The target is an HPt domain-containing protein from Desulfovibrionaceae: MGCEQLEIAQRYLTDQLALSPIELGGFIKEVTNSLQVLMDRLDEAIDEGDFEEIIISAHTLKGCLGNLGLVEMSMVAKNIELGAQSTSPAHLGCYFMRLKRELACLL

The starting nanobody, numbered sequentially like the target, is: EVQLVESGGGLVQPGGSLRLSCAASGFPSFKYQRIGWVRRAPGKGEELVARIRISKGETSYADSVKGRFTISADISKNTAYLQMNSLRVEDTAVYYCAKRRRIGGGGPDYFEYWGQGTLVTVSS

Folding the sequences together gives this model.
Amino acid sequence: MGCEQLEIAQRYLTDQLALSPIELGGFIKEVTNSLQVLMDRLDEAIDEGDFEEIIISAHTLKGCLGNLGLVEMSMVAKNIELGAQSTSPAHLGCYFMRLKRELACLL
Amino acid sequence: EVQLVESGGGLVQPGGSLRLSCAASGFPSFKYQRIGWVRRAPGKGEELVARIRISKGETSYADSVKGRFTISADISKNTAYLQMNSLRVEDTAVYYCAKRRRIGGGGPDYFEYWGQGTLVTVSS
Repeated sequence: MGCEQLEIAQRYLTDQLALSPIELGGFIKEVTNSLQVLMDRLDEAIDEGDFEEIIISAHTLKGCLGNLGLVEMSMVAKNIELGAQSTSPAHLGCYFMRLKRELACLL
Repeated sequence: EVQLVESGGGLVQPGGSLRLSCAASGFPSFKYQRIGWVRRAPGKGEELVARIRISKGETSYADSVKGRFTISADISKNTAYLQMNSLRVEDTAVYYCAKRRRIGGGGPDYFEYWGQGTLVTVSS
């Protein structure tokens, strides 16, 4: 069983960067460590209903996922950011649970 | 793996004090964790006595312990604490620390990664 998000990131970064396989693996490992911290920060903010922190952490997560070529996951993070800015911020937990599920094998 | 280990329980007389510790390991970012202390007494249900949002230092307490118990955390030691003052016989329970979370981003709190608990006995 492979990791779909890892395969997407590897293919994207191979196409965008002239990195050796070792350099690519090291880069992905550094970014996945950063992703875990951002996921923890966003999880905490959603649990607390801290909308300012949700916006900030979701925005950062969106950018990080985009830099890995994980466009669909970046859009889920964007939906969290937009939902937190709205007057009816429904579904934030659902979007976060989707991120957690889809990114589990990468993290 | 994520682990939470409680310590500091014991036997104490009414009016006495104890400090419980909750040593955390396996969290990538302890700073962003929410920790709760939950107690269970024989023949009684669970009671969330205190909780903390570590990143902001925000705390809340059950009415039964407000003014007597203080929850805190030391990020550098990956440890949360429950300072229990003016102890009463009804505070006798096994005390657990656990990570607090919300199902689906809404609804009531629930807890995971429970420690094995530490017994506090308040007896004259």

All structures here are computed, and the effect of each mutation is inferred from those predictions rather than measured.

Should the binder carry Y32->R and R102->Y, its predicted affinity falls sharply. In the starting design, the parent sequence for this step, Y32 in CDR1 lies against the target's helical residues D40, R41 and E44, while R102 in CDR3 rests on target D47. The variant cannot be placed reliably on the target, and neither mutation can be blamed alone.

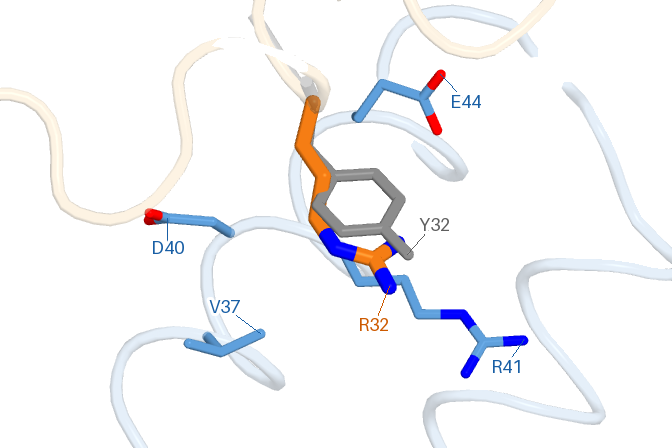
Y32->R overlaid on the parent pose, with the old side chain gray, the new one orange, and target V37, D40, R41 and E44 blue. In every panel, a dashed line is a polar contact in that particular model; the description keeps to bonds found in a majority of the models.

Here's my read on Y32->F with K56->R: probably a large loss in modelled affinity. The first mutation removes the tyrosine hydroxyl, and the second alters the CDR2 lysine that forms a salt bridge with target E53. Although the aromatic ring and the positive charge both survive, no dependable binding arrangement emerges.

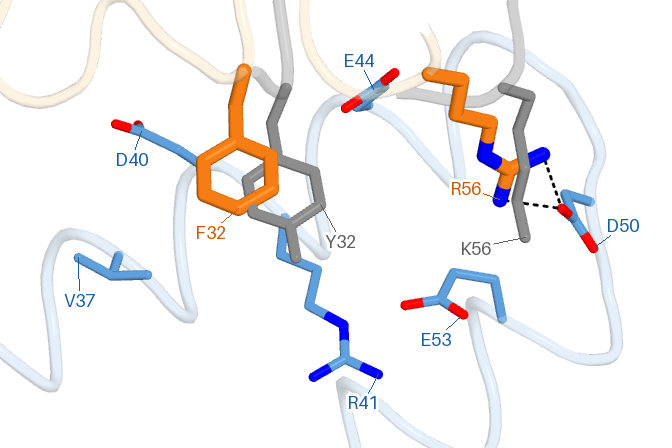
Y32->F and K56->R, with target V37, D40, R41, E44, D50 and E53.

S29->P with G105->D in the binder is expected to lower affinity greatly. In the parent sequence, S29 in CDR1 hydrogen-bonds to target D40, and G105 in CDR3 grazes target I46 and G93. The variant's placement is uncertain. Proline cannot donate a hydrogen bond, and aspartate brings negative charge toward an acidic surface, so either could be responsible.

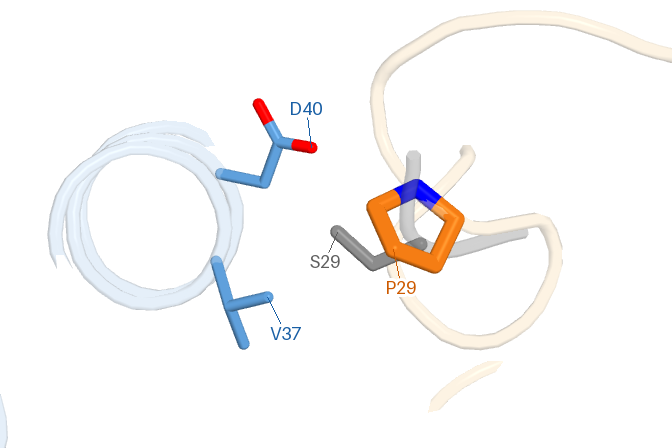
S29->P overlaid on the parent pose, beside target V37 and D40.

The predicted verdict on Q33->G with R102->F is essentially unchanged binding. Q33 in CDR1 has no steady partner, whereas G33 makes a backbone hydrogen bond to target E44. F102 leaves target D47 and only brushes target D43 and K100. The binder shifts, and its R34 trades packing on E44 and D47 for packing and a salt bridge at E48. Gains and losses may cancel, and the parent sequence stays.

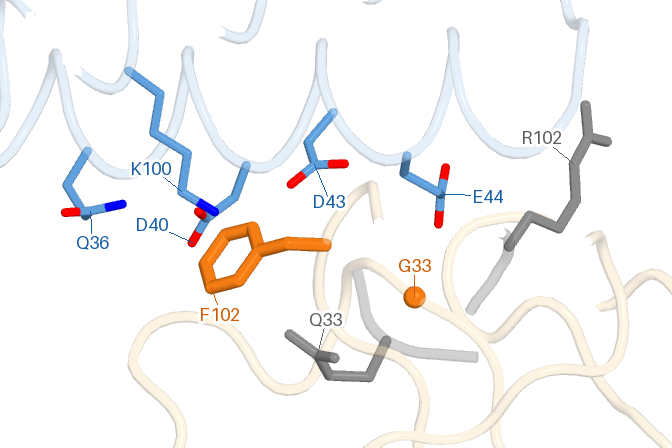
Q33->G and R102->F, with the old binder overlaid on the new pose, near target Q36, D40, D43, E44 and K100.

Should the binder carry Y32->F alone, its predicted affinity holds about steady. Phenylalanine covers target D40, R41 and E44 as tyrosine does, so the hydroxyl appears dispensable. This points to K56->R, alone or through the pairing, as the problem in the second step. The parent sequence keeps Y32.

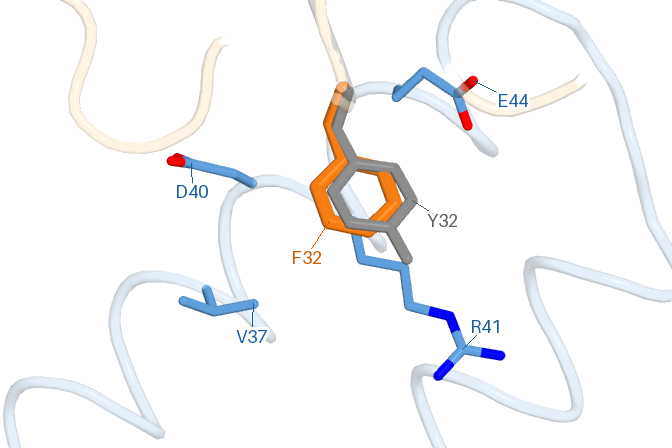
Y32->F against target V37, D40, R41 and E44.

My read on R53->K is probably a steep loss in computed affinity. R53 in CDR2 lies against target E44, E48 and D50 and forms salt bridges with both E44 and D50. With lysine, no convincing complex is predicted. Charge alone seems insufficient, perhaps because arginine's broad guanidinium group can span two carboxylates more readily than a single amine can.

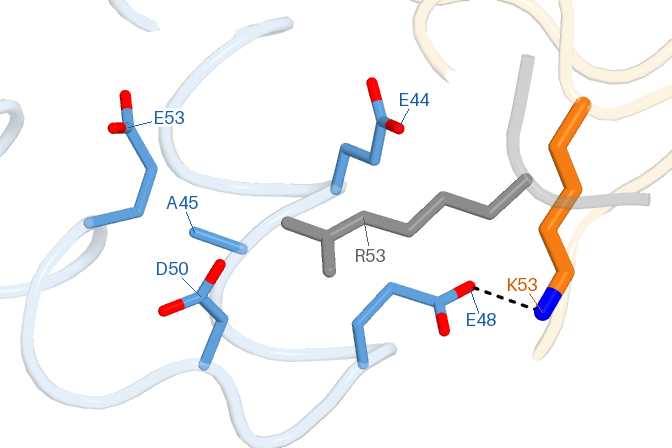
R53->K among target E44, A45, E48, D50 and E53.

Y32->I with R34->N is expected to weaken binding severely. Isoleucine replaces the flat ring over target D40, R41 and E44 with a branched chain. Asparagine removes the CDR1 charge that pairs with target D43 and D47. The variant has no trustworthy pose, and this step cannot separate the two effects.

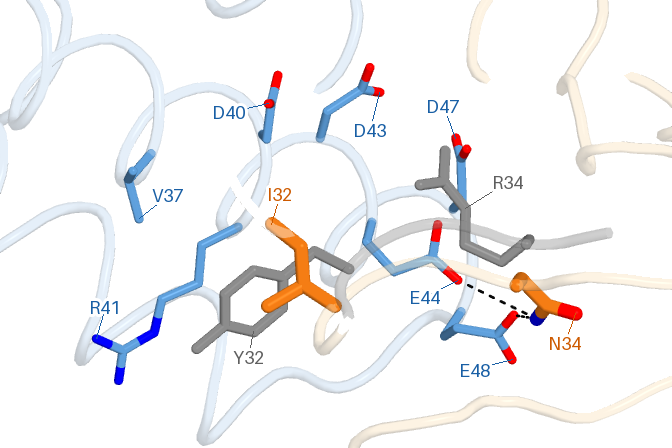
Y32->I and R34->N, with target D40, R41, D43, E44, D47 and E48.

The verdict on S29->K with R34->Y is greatly reduced binding in the prediction. These CDR1 mutations remove the hydroxyl that bonds to target D40 and the arginine that pairs with D43 and D47. Lysine might seem suited to an acidic neighbour, but the binder finds no settled position from which to judge its contacts.

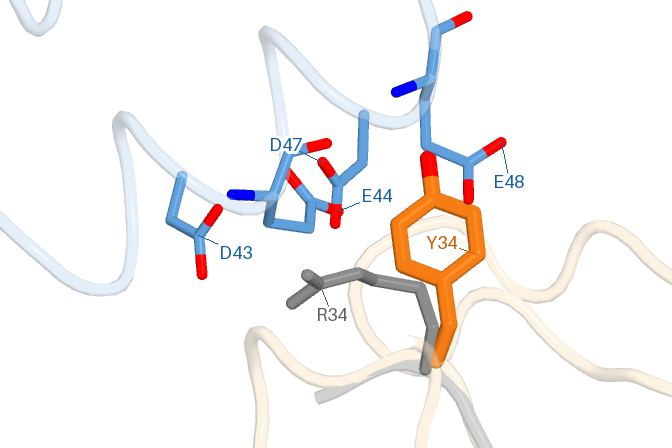
R34->Y overlaid on the parent pose, near target D43, E44, D47 and E48.

Should the binder carry R100->V and I103->G, both in CDR3, its predicted affinity rises. R100 gives up a salt bridge with target E48, and valine only skims D47. Binder R34 takes up E48 while losing its packing on E44 and D47, and S29 adds a backbone hydrogen bond to target D40. Position 103 has no steady contact before or after, so the benefit may be indirect, through less crowding or a more flexible loop. Both mutations enter the parent sequence.

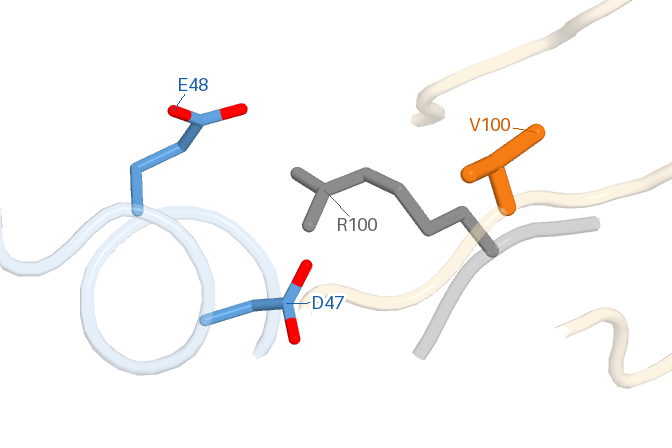
R100->V beside target D47 and E48.

Here's my read on Y32->N: probably a large drop in predicted affinity. Y32 now rests on target D40 and R41, and with asparagine the binder no longer docks convincingly. Given that phenylalanine is tolerated, the likely deficit is the broad aromatic surface, which a small amide cannot supply.

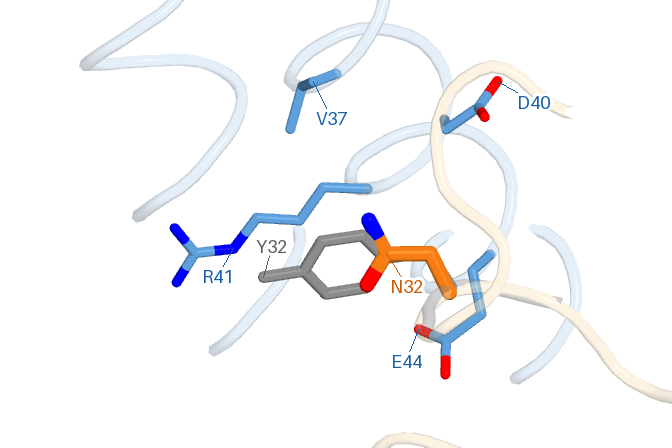
Y32->N overlaid on the parent pose, with target V37, D40, R41 and E44.

S55->R with R102->W in the binder is expected to lower affinity sharply. In CDR2, S55's hydrogen bond to target E44 gives way to salt bridges from R55 to E44, D50 and E53, while binder K56 switches from E53 to D50. W102 keeps the packing and backbone hydrogen bond at target D47 but loses arginine's salt bridge with E48. That loss or the rearranged CDR2 pairing may outweigh the new salt bridges.

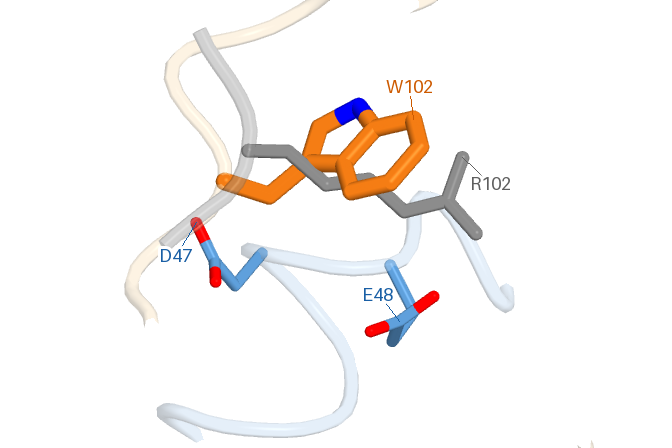
R102->W next to target D47 and E48.

The computed verdict on Y32->R alone is much weaker binding. The ring that lies on target D40 and R41 is gone, and the complex becomes poorly defined. Despite the nearby acids, arginine seems a poor substitute, possibly because it packs differently and brings a like charge toward target R41.

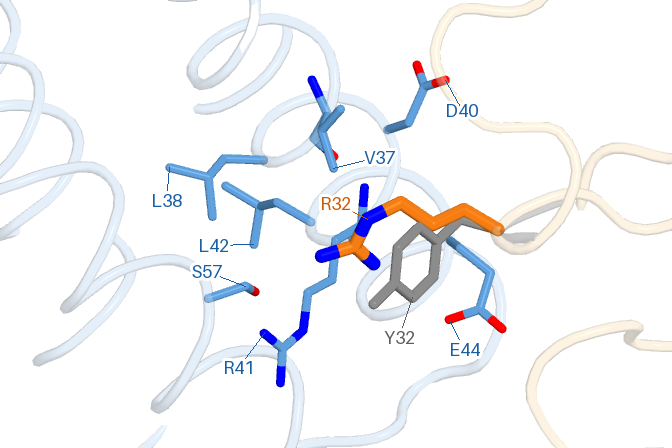
Y32->R overlaid on the parent pose, with target residues including V37, D40, R41 and E44.

Should the binder carry R34->A and R102->P, its modelled affinity rises. A34 loses the salt bridges with target D47 and E48, keeping only a glancing contact with E48. P102 still rests on D47 but gives up its backbone hydrogen bond there and its contacts with E48. Binder R101 gains a salt bridge with D47, though the contacts, mostly losses, do not readily explain the improvement. Both mutations are carried forward.

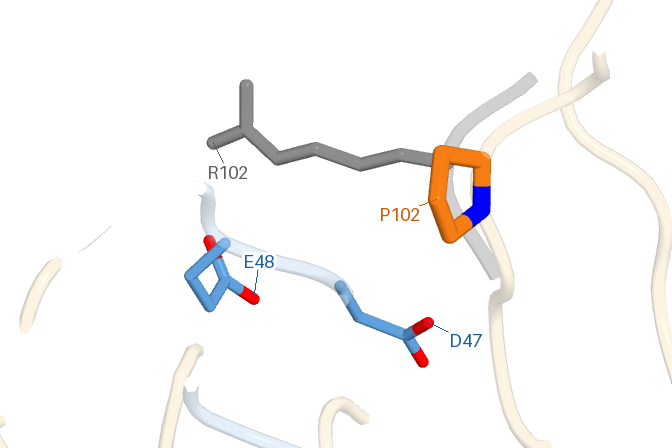
R102->P beside target D47 and E48.

My read on Y32->V with Q33->L is probably a heavy loss in predicted affinity. In this parent sequence, Y32 covers target D40, R41 and E44, while Q33 hardly reaches D40. The variant cannot be positioned with confidence. Losing the ring fits the earlier results at position 32, although leucine may contribute too.

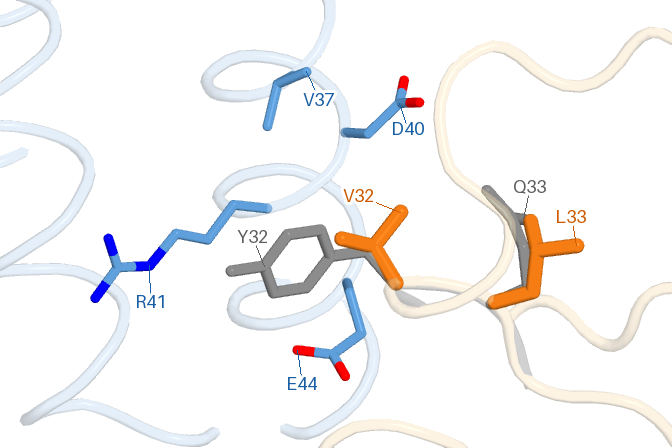
Y32->V and Q33->L overlaid on the parent pose, near target V37, D40, R41 and E44.

P102->R in the binder is expected to raise affinity. Where proline only leans on target D47, arginine also restores the backbone hydrogen bond to it and the salt bridge with E48. The surrounding loop closes in on D47 as well: R101 packs against it, and the backbones of G103 and G104 hydrogen-bond to it. R102 returns to the parent sequence. With proline reverted, the earlier paired gain can be credited to R34->A.

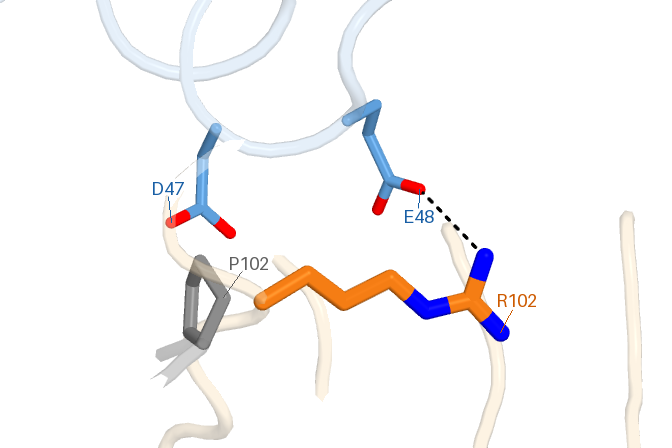
P102->R with target D47 and E48.

The verdict on V100->R is a large reduction in predicted binding. Valine scarcely meets target D47, whereas arginine forms salt bridges with both D47 and E48. However, binder R101 loses its hold on D47, and R102 loses its salt bridge with E48. The neighbouring arginines appear to compete for the same carboxylates, and the parent sequence keeps V100.

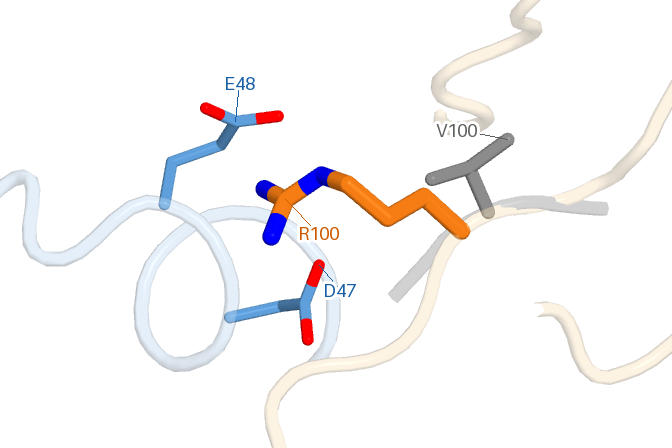
V100->R near target D47 and E48.

Should the binder carry S29->G and R53->S, its computed affinity falls steeply. G29 retains the backbone hydrogen bond to target D40 but loses the side-chain bond and packing. S53 keeps none of arginine's contacts with target E44, E48 and D50. Binder K56 also releases E53, and G103 and G104 release D47. The result agrees with the sensitivity seen for R53->K, though the mutations are not separated here.

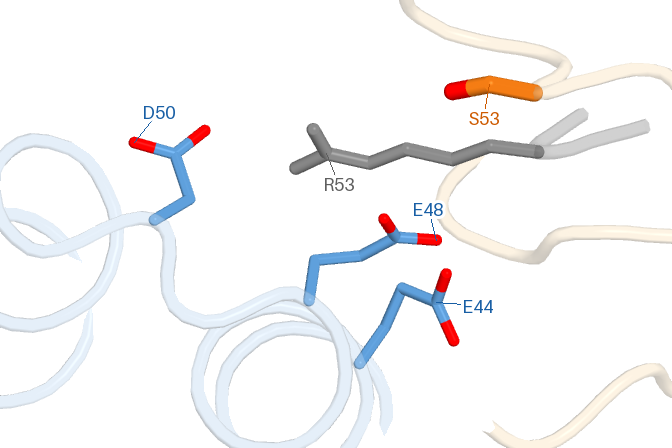
R53->S facing target E44, E48 and D50.

Here's my read on R101->Y: probably a loss in modelled affinity. Tyrosine preserves this CDR3 position's packing on target D47 but cannot replace arginine's salt bridges with D43 and D47. The position seems to need charge as well as bulk, and R101 stays.

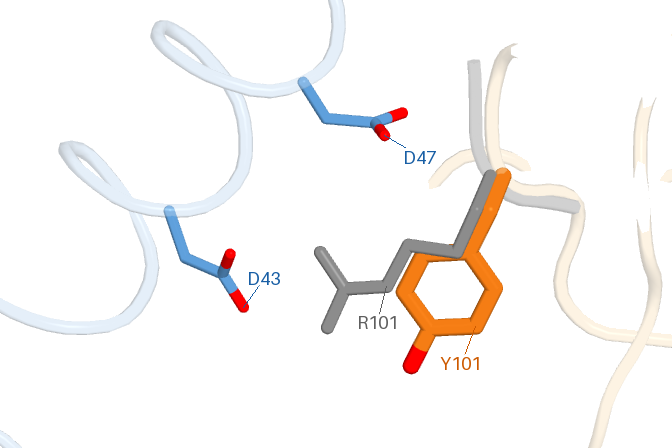
R101->Y beside target D43 and D47.

The highest-ranked design in the series carries R34->A, R100->V and I103->G, and is predicted to bind far better than the starting nanobody: EVQLVESGGGLVQPGGSLRLSCAASGFPSFKYQAIGWVRRAPGKGEELVARIRISKGETSYADSVKGRFTISADISKNTAYLQMNSLRVEDTAVYYCAKVRRGGGGGPDYFEYWGQGTLVTVSS

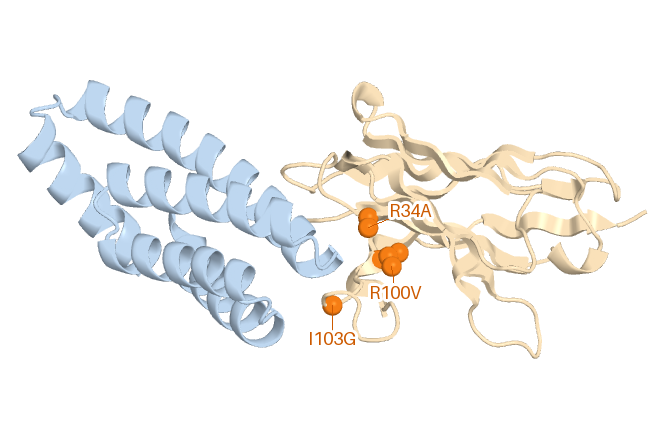
The whole final complex, with the target pale blue, the binder pale orange, and side chains that differ from the start as orange spheres.

The predictions favor a binder that meets this target's acidic helical surface with precisely placed positive charges. In CDR2, that means arginine at 53 spanning target E44 and D50, supported by S55 on E44 and K56 on E53. In CDR3, it means R101 pairing with target D43 and D47 and R102 pairing with E48, while the backbone through G103 and G104 holds D47. In CDR1, the predictions favor an aromatic ring at 32, tyrosine or phenylalanine, over target D40, R41 and E44. Serine at 29 supplies hydrogen bonds to D40, although it is only ever varied alongside another mutation.

Small, uncharged side chains are favored at binder positions 34 and 100, where alanine and valine seem to leave target D47 and E48 available to R101 and R102. The changes to avoid are removing the ring at 32, replacing the arginine at 53 or 101, and crowding in arginines that compete for acids already paired. Even swaps between lysine and arginine deserve caution, since the predicted fit appears to depend on the shape and reach of each charged side chain.